# Reading a minibinder's interface with a SLAP domain-containing protein

The target is a SLAP domain-containing protein from Cerasibacillus terrae, possibly just one domain of it. The site spans a helix, several strands and neighbouring loops, and the binder is a helical protein of 80 residues.

Target sequence: MLLETQLKLDLDPAWEKTLSGTQKQQLQGKVSTLDHSIDLFHIICFHTNQKKNGGFVLSLLLCNYLKQSLPLNQVKIDITNREKGVFINGEFTPHIVLKPRTVKPWSFIFEPEQTTIRNKHFTEGTITFQITSNENPILYHDTFIM

Starting binder: GLSREEAYELRLEIAREIIKEKAEKDGDPIYKKMLKLREKYEDGELDDDGYQAFGLMYLAVLVQFEPEIERRFRREERRR

Predicted starting complex, target first:
Amino acid sequence: MLLETQLKLDLDPAWEKTLSGTQKQQLQGKVSTLDHSIDLFHIICFHTNQKKNGGFVLSLLLCNYLKQSLPLNQVKIDITNREKGVFINGEFTPHIVLKPRTVKPWSFIFEPEQTTIRNKHFTEGTITFQITSNENPILYHDTFIM
Amino acid sequence: GLSREEAYELRLEIAREIIKEKAEKDGDPIYKKMLKLREKYEDGELDDDGYQAFGLMYLAVLVQFEPEIERRFRREERRR
Repeated sequence: MLLETQLKLDLDPAWEKTLSGTQKQQLQGKVSTLDHSIDLFHIICFHTNQKKNGGFVLSLLLCNYLKQSLPLNQVKIDITNREKGVFINGEFTPHIVLKPRTVKPWSFIFEPEQTTIRNKHFTEGTITFQITSNENPILYHDTFIM
Repeated sequence: GLSREEAYELRLEIAREIIKEKAEKDGDPIYKKMLKLREKYEDGELDDDGYQAFGLMYLAVLVQFEPEIERRFRREERRR
């Protein structure tokens, strides 16, 4: 077992009681299989939903492959799919710090004013996820596929 | 075959069925709570903490029942 290369699951204490011990173990097992050295920071989208009021919910695995903490003091997220008429953007101040070599599930909620979706049937697009700290901003840009 | 969007929606439907089965047939209180969260989620009645709890719950279901979801998905894919 290569513990140094293994990613750990980080569940917010406020919601970890939503899961059984078995479910937590299964999630940790799945997270451990994600140990690929592709990027220093990576996101995986596992769910999206357009709210009844026109807003948008983006549910991600936030993956910190670094051996040091990665604070998410300010985050700017842009999602586009020009062909489907999707333009979503938002700025967030989550109160989280990604621990070293951890994966944290987190949902970002966009307001209706931040959300344009002309074709509600989209499962891919371009995402730009910018971690804007006081020191060293990180920019993540990729095609996401749910 | 199914489009990527159709595949995603079908997997989502299968996950919903499994949650309902566990809640109703087994009487499992965790899945009964999941049904309530899903109902509020679909109605847009969750606050921010509610959306965090829902996302985590859904992820757990996807992981826990991955083989069953895939088995049901392949069966439905062949019918379509």

All structures here are modelled, and every effect comes from comparing predictions rather than from measurement. Each mutant is made from the baseline, meaning the best design so far.

## Helix 1 and the target's H121 loop

The first mutant has E to K at position 5, and in silico its affinity declines relative to the baseline. In helix 1, the binder's E5 forms a salt bridge with the target's K84 and rests against H121, F122 and T123. Lysine keeps only T123, which the binder's Y8 stops touching. A positive charge beside K84 is probably unwelcome.

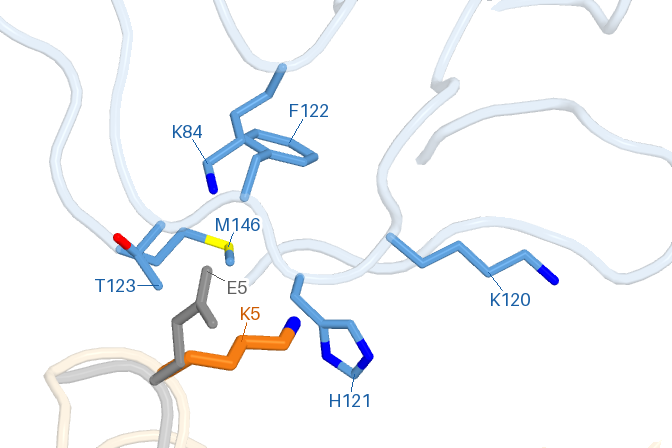
E to K at position 5 near K84 and H121 to T123, with the old side chain gray, the new one orange and target residues blue. Dashes in these pictures mark polar contacts in a single prediction; a bond that most other predictions lack is treated as absent in the text.

The binder bearing L to V at position 12 is predicted to stick about as well as the baseline. Leucine lies against the target's H47, which the shorter valine hardly reaches, so this contact seems to matter little. Elsewhere, the binder's D43 gains a salt bridge to the target's K52, while its Y41 loses a hydrogen bond to N49.

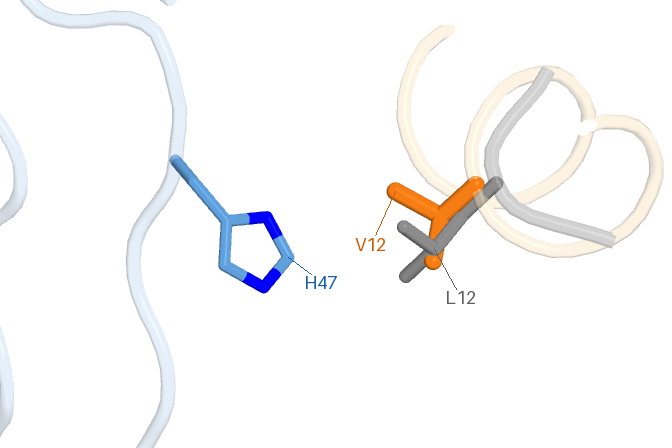
L to V at position 12, beside the target's H47.

With E to H at position 5, the mutant is computed to be neither clearly stronger nor weaker. Histidine gives up the target's K84 and F122, but stays against H121 and T123 and hydrogen-bonds to H121. Another polar interaction can apparently stand in for the salt bridge.

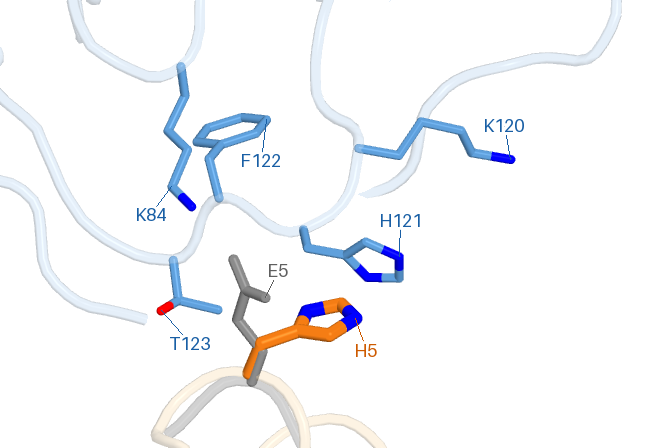
E to H at position 5, with the target's K84, K120, H121, F122 and T123.

With E to D at position 5, predicted affinity stays about where it was. Aspartate keeps the bridge to the target's K84 and the packing on H121 and F122, and hydrogen-bonds to both the side chain and backbone of T123. These extra bonds bring no clear benefit, perhaps because they compete with water.

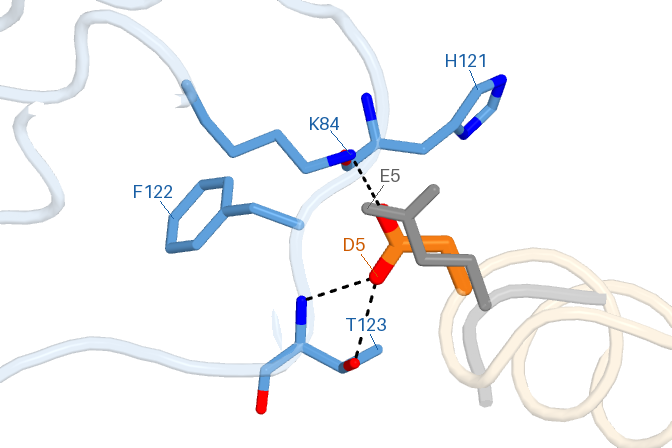
E to D at position 5, with the target's K84, H121, F122 and T123.

## The middle of helix 3, and position 5

In silico, L to Q at position 59 sends affinity far below the baseline. The binder's L59, in helix 3, sits against a hydrophobic patch formed by the target's L27, F46 and P105. Glutamine holds only F46, and the binder's neighbouring A60 comes away from the target's L19. The likely cost is lost packing, along with a polar amide placed among side chains that cannot satisfy it.

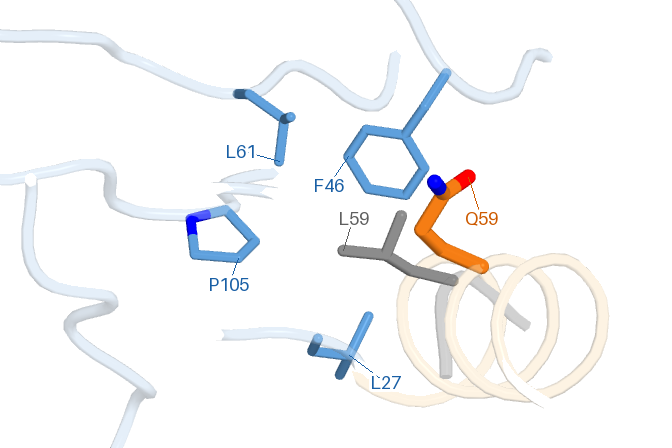
L to Q at position 59, among the target's L27, F46, L61 and P105.

The binder bearing Y to M at position 51 is expected to stick less well than the baseline. Methionine reaches the same target residues as tyrosine, namely K51, V57 and I109, so the local contacts do not explain the drop. A flat, rigid ring may cover this surface better than a flexible chain. The binder's Y41 also loses its hydrogen bond to the target's H47.

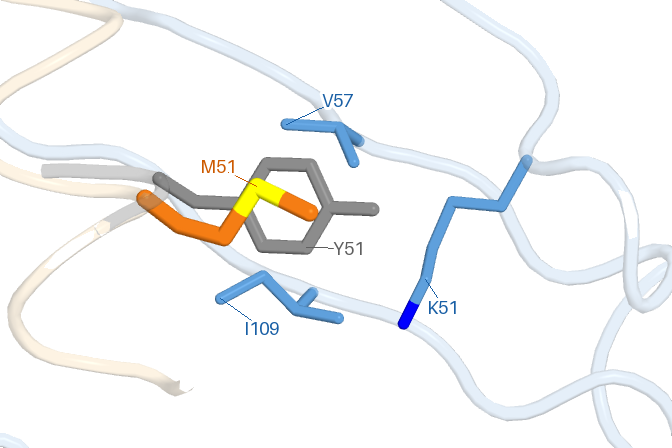
Y to M at position 51, against the target's K51, V57 and I109.

The mutant with E to L at position 5 is predicted to be the weaker binder. Leucine touches the target's H121 and T123, as histidine does, but offers neither a salt bridge nor a hydrogen bond. Packing alone seems insufficient here.

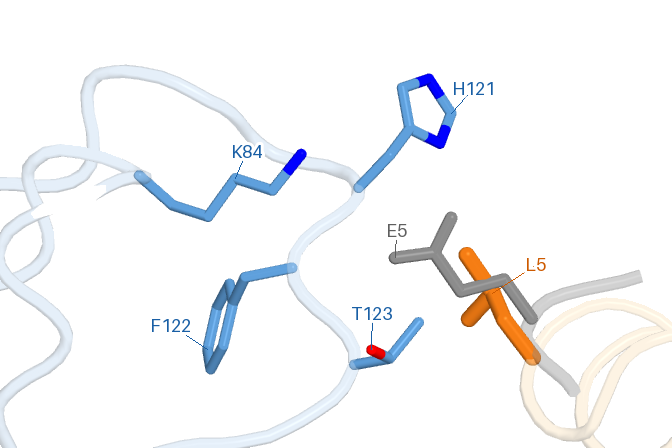
E to L at position 5, with the target's K84, H121, F122 and T123.

With L to I at position 59, computed affinity rises, and this mutant becomes the baseline. Isoleucine keeps the target's L27 and F46 but lets go of P105. Next door, the binder's Y58 gains contact with F46, while its A60 loses Q23. The contacts alone do not account for the gain, though branching closer to the backbone may let the helix settle better on the patch.

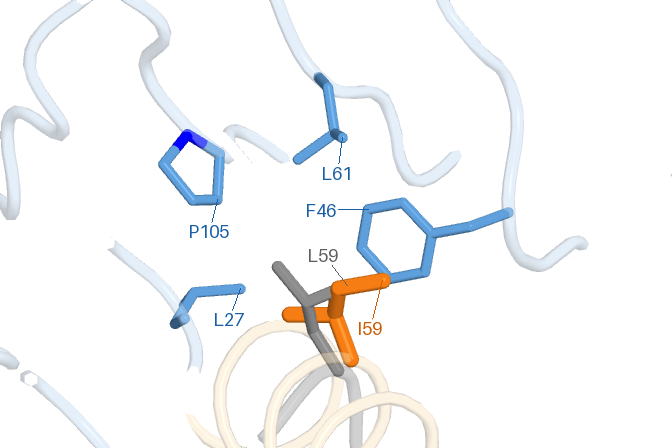
L to I at position 59, among the target's L27, F46, L61 and P105.

## Along helix 3 and back to helix 1

In silico, Q to A at position 64 lowers affinity relative to the new baseline. The binder's Q64 hydrogen-bonds to Q23 on the target's helix and lies against both Q23 and Q26. Alanine only grazes Q26, and losing that polar attachment is the simplest explanation.

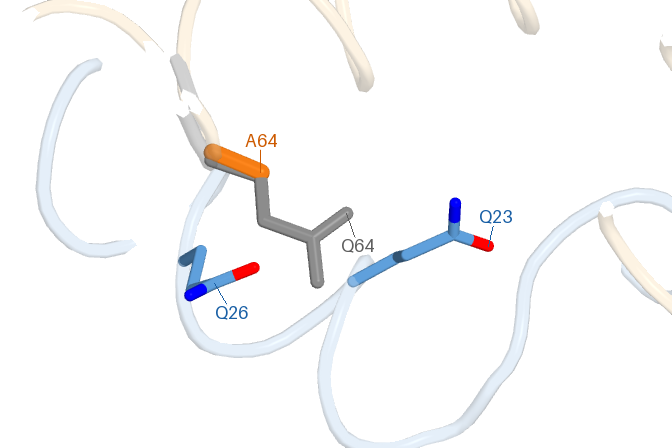
Q to A at position 64, facing the target's Q23 and Q26.

The binder bearing Q to R at position 64 is predicted to stick far worse than the baseline. Arginine also loses the target's Q23 and scarcely meets Q26, and the binder's Y58 comes off F46. Since it fares worse than alanine, its bulk or charge probably adds a penalty beyond the missing hydrogen bond.

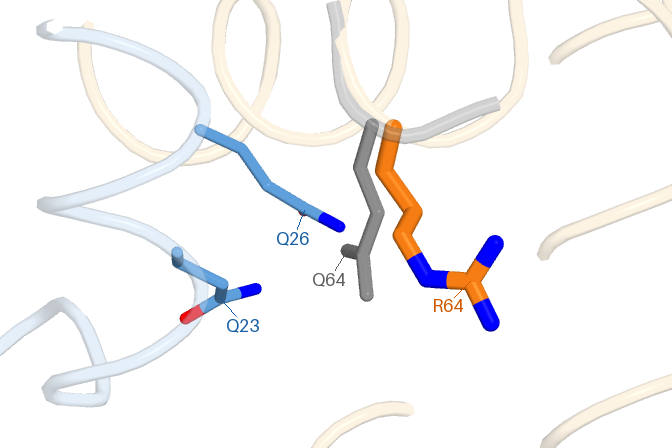
Q to R at position 64, facing the target's Q23 and Q26.

The mutant with Q to D at position 52 is computed to be a much weaker binder. The binder's Q52 nestles against the target's W15, W106 and S107 and hydrogen-bonds to the backbone of S107. With aspartate, the complex cannot be modelled reliably, so there are no new contacts to read. Plausibly, the shorter side chain misses the backbone and places a charge in aromatic surroundings.

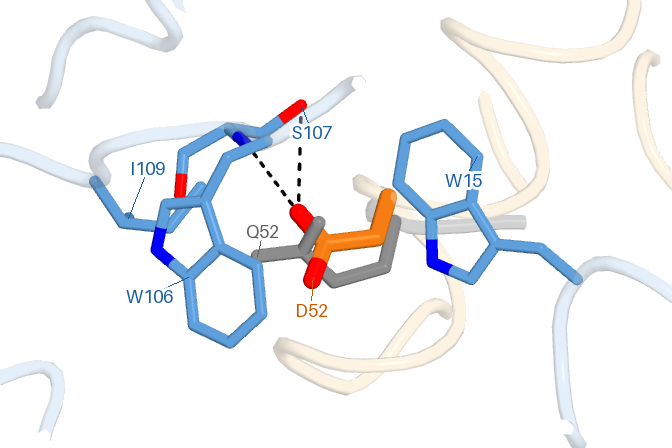
Q to D at position 52, near the target's W15, W106, S107 and I109.

With I to M at position 59, predicted affinity falls sharply. Methionine keeps the target's L27 and F46 and extends to L61 and P105. However, the binder's F54 loses the target's H47, Y58 loses F46, and Y41 loses its bond to N49. The longer side chain may shift helix 3 at its neighbours' expense, so touching more of the target need not mean a better fit.

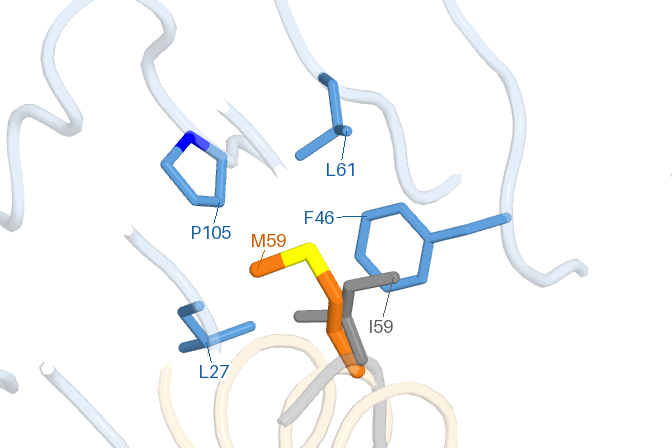
I to M at position 59, among the target's L27, F46, L61 and P105.

E to D at position 5, now on the I59 baseline, again leaves affinity roughly level in silico. Aspartate retains the bridge to the target's K84 and hydrogen-bonds to T123, though this time it loses F122. The two acids look interchangeable, and glutamate stays.

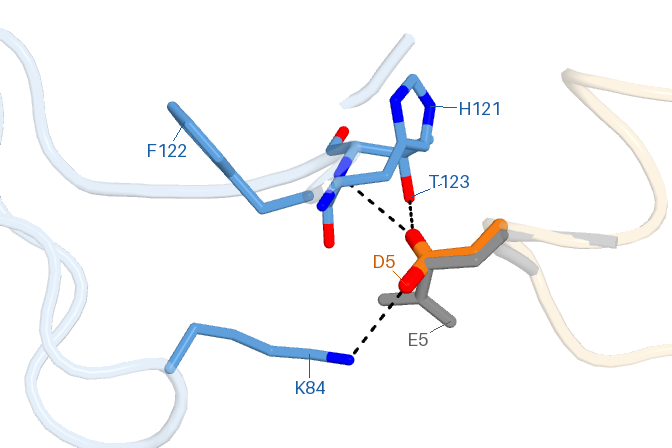
E to D at position 5, with the target's K84, H121, F122 and T123.

## Around the target's Q23 and W15

The binder bearing I to H at position 30 is predicted to stick better than the baseline, and takes its place. In helix 2, isoleucine only skims the target's T18, L19, S20 and Q23. Histidine settles against L19, S20 and Q23 and hydrogen-bonds to Q23, which the binder's M34 now touches too. A polar ring seems to suit this partly polar edge, even though the binder's Y51 loses the target's I109.

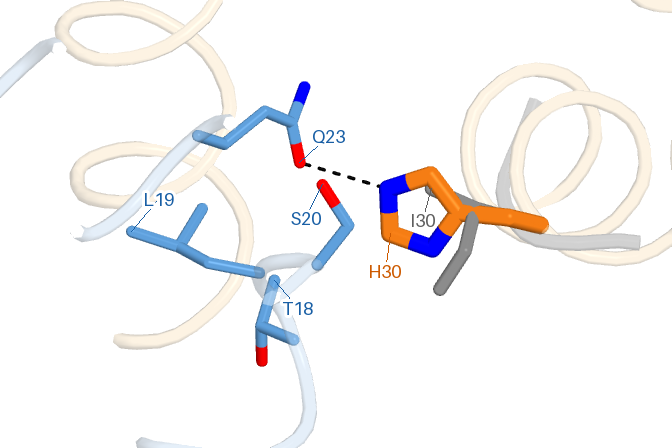
I to H at position 30, beside the target's T18, L19, S20 and Q23.

The mutant with Q to E at position 64 is computed to be about as strong as this baseline, and is not kept. Glutamate has nearly the shape of glutamine and preserves both the hydrogen bond to the target's Q23 and the packing on Q23 and Q26. Together with alanine and arginine, it suggests that reach and the ability to accept a hydrogen bond are what count.

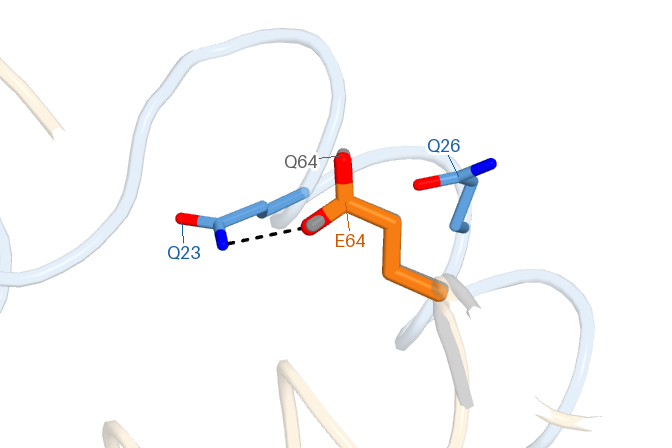
Q to E at position 64, facing the target's Q23 and Q26.

With D to K at position 49, predicted affinity falls steeply. The binder's D49, early in helix 3, hydrogen-bonds through its backbone to the target's W15, whereas lysine hardly touches W15. The binder's H30 and M34 also lose their packing on the target's Q23, and D43 loses a backbone bond to K52. Because the W15 bond does not use the side chain, the effect is probably indirect. An acid near a helix's N-terminus tends to stabilise it, and reversing the charge may disturb its position.

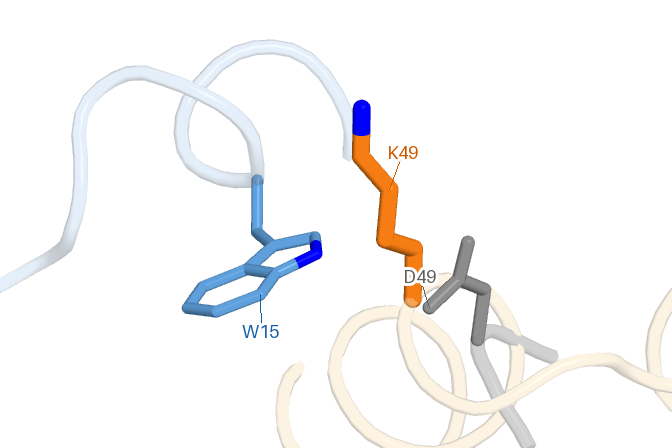
D to K at position 49, beside the target's W15.

## What the target asks of a binder

The best design carries L to I at position 59 and I to H at position 30. It is predicted to bind better than the start, with a confidently modelled interface.

Final binder: GLSREEAYELRLEIAREIIKEKAEKDGDPHYKKMLKLREKYEDGELDDDGYQAFGLMYIAVLVQFEPEIERRFRREERRR

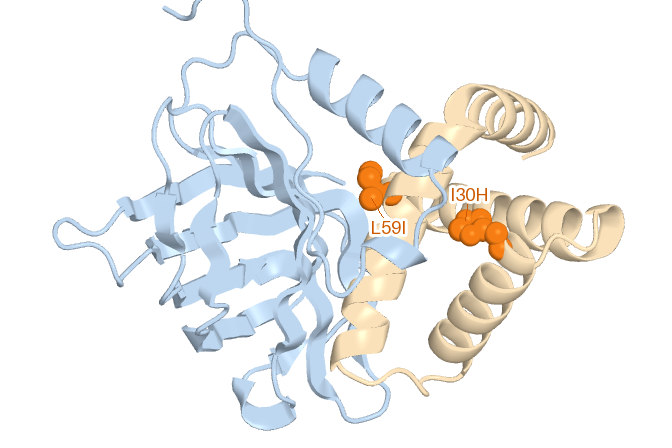
The final complex, with the target pale blue, the binder pale orange and the side chains that differ from the start as orange spheres.

The predictions favor an interface built around helix 3. Position 59 wants a branched hydrophobic side chain against the target's L27 and F46, with isoleucine ahead of leucine. Position 52 favors glutamine reaching the backbone of S107, position 51 tyrosine over methionine, and position 49 aspartate over lysine. The target's Q23 is best served by hydrogen-bond partners, namely histidine at position 30 and glutamine or glutamate at position 64. The binder's Y8 and Y41 bond to the target's H47, and its L56 covers hydrophobic ground around W15, though none of these is tested by an edit.

Helix 1 is more forgiving where it is probed. Position 12 accepts leucine or valine, and position 5 accepts glutamate, aspartate or histidine. The salt bridge to the target's K84 appears dispensable and is absent from the final model. The models argue against lysine or leucine at position 5 and alanine at 64, and most strongly against lysine at 49, aspartate at 52, glutamine or methionine at 59, and arginine at 64.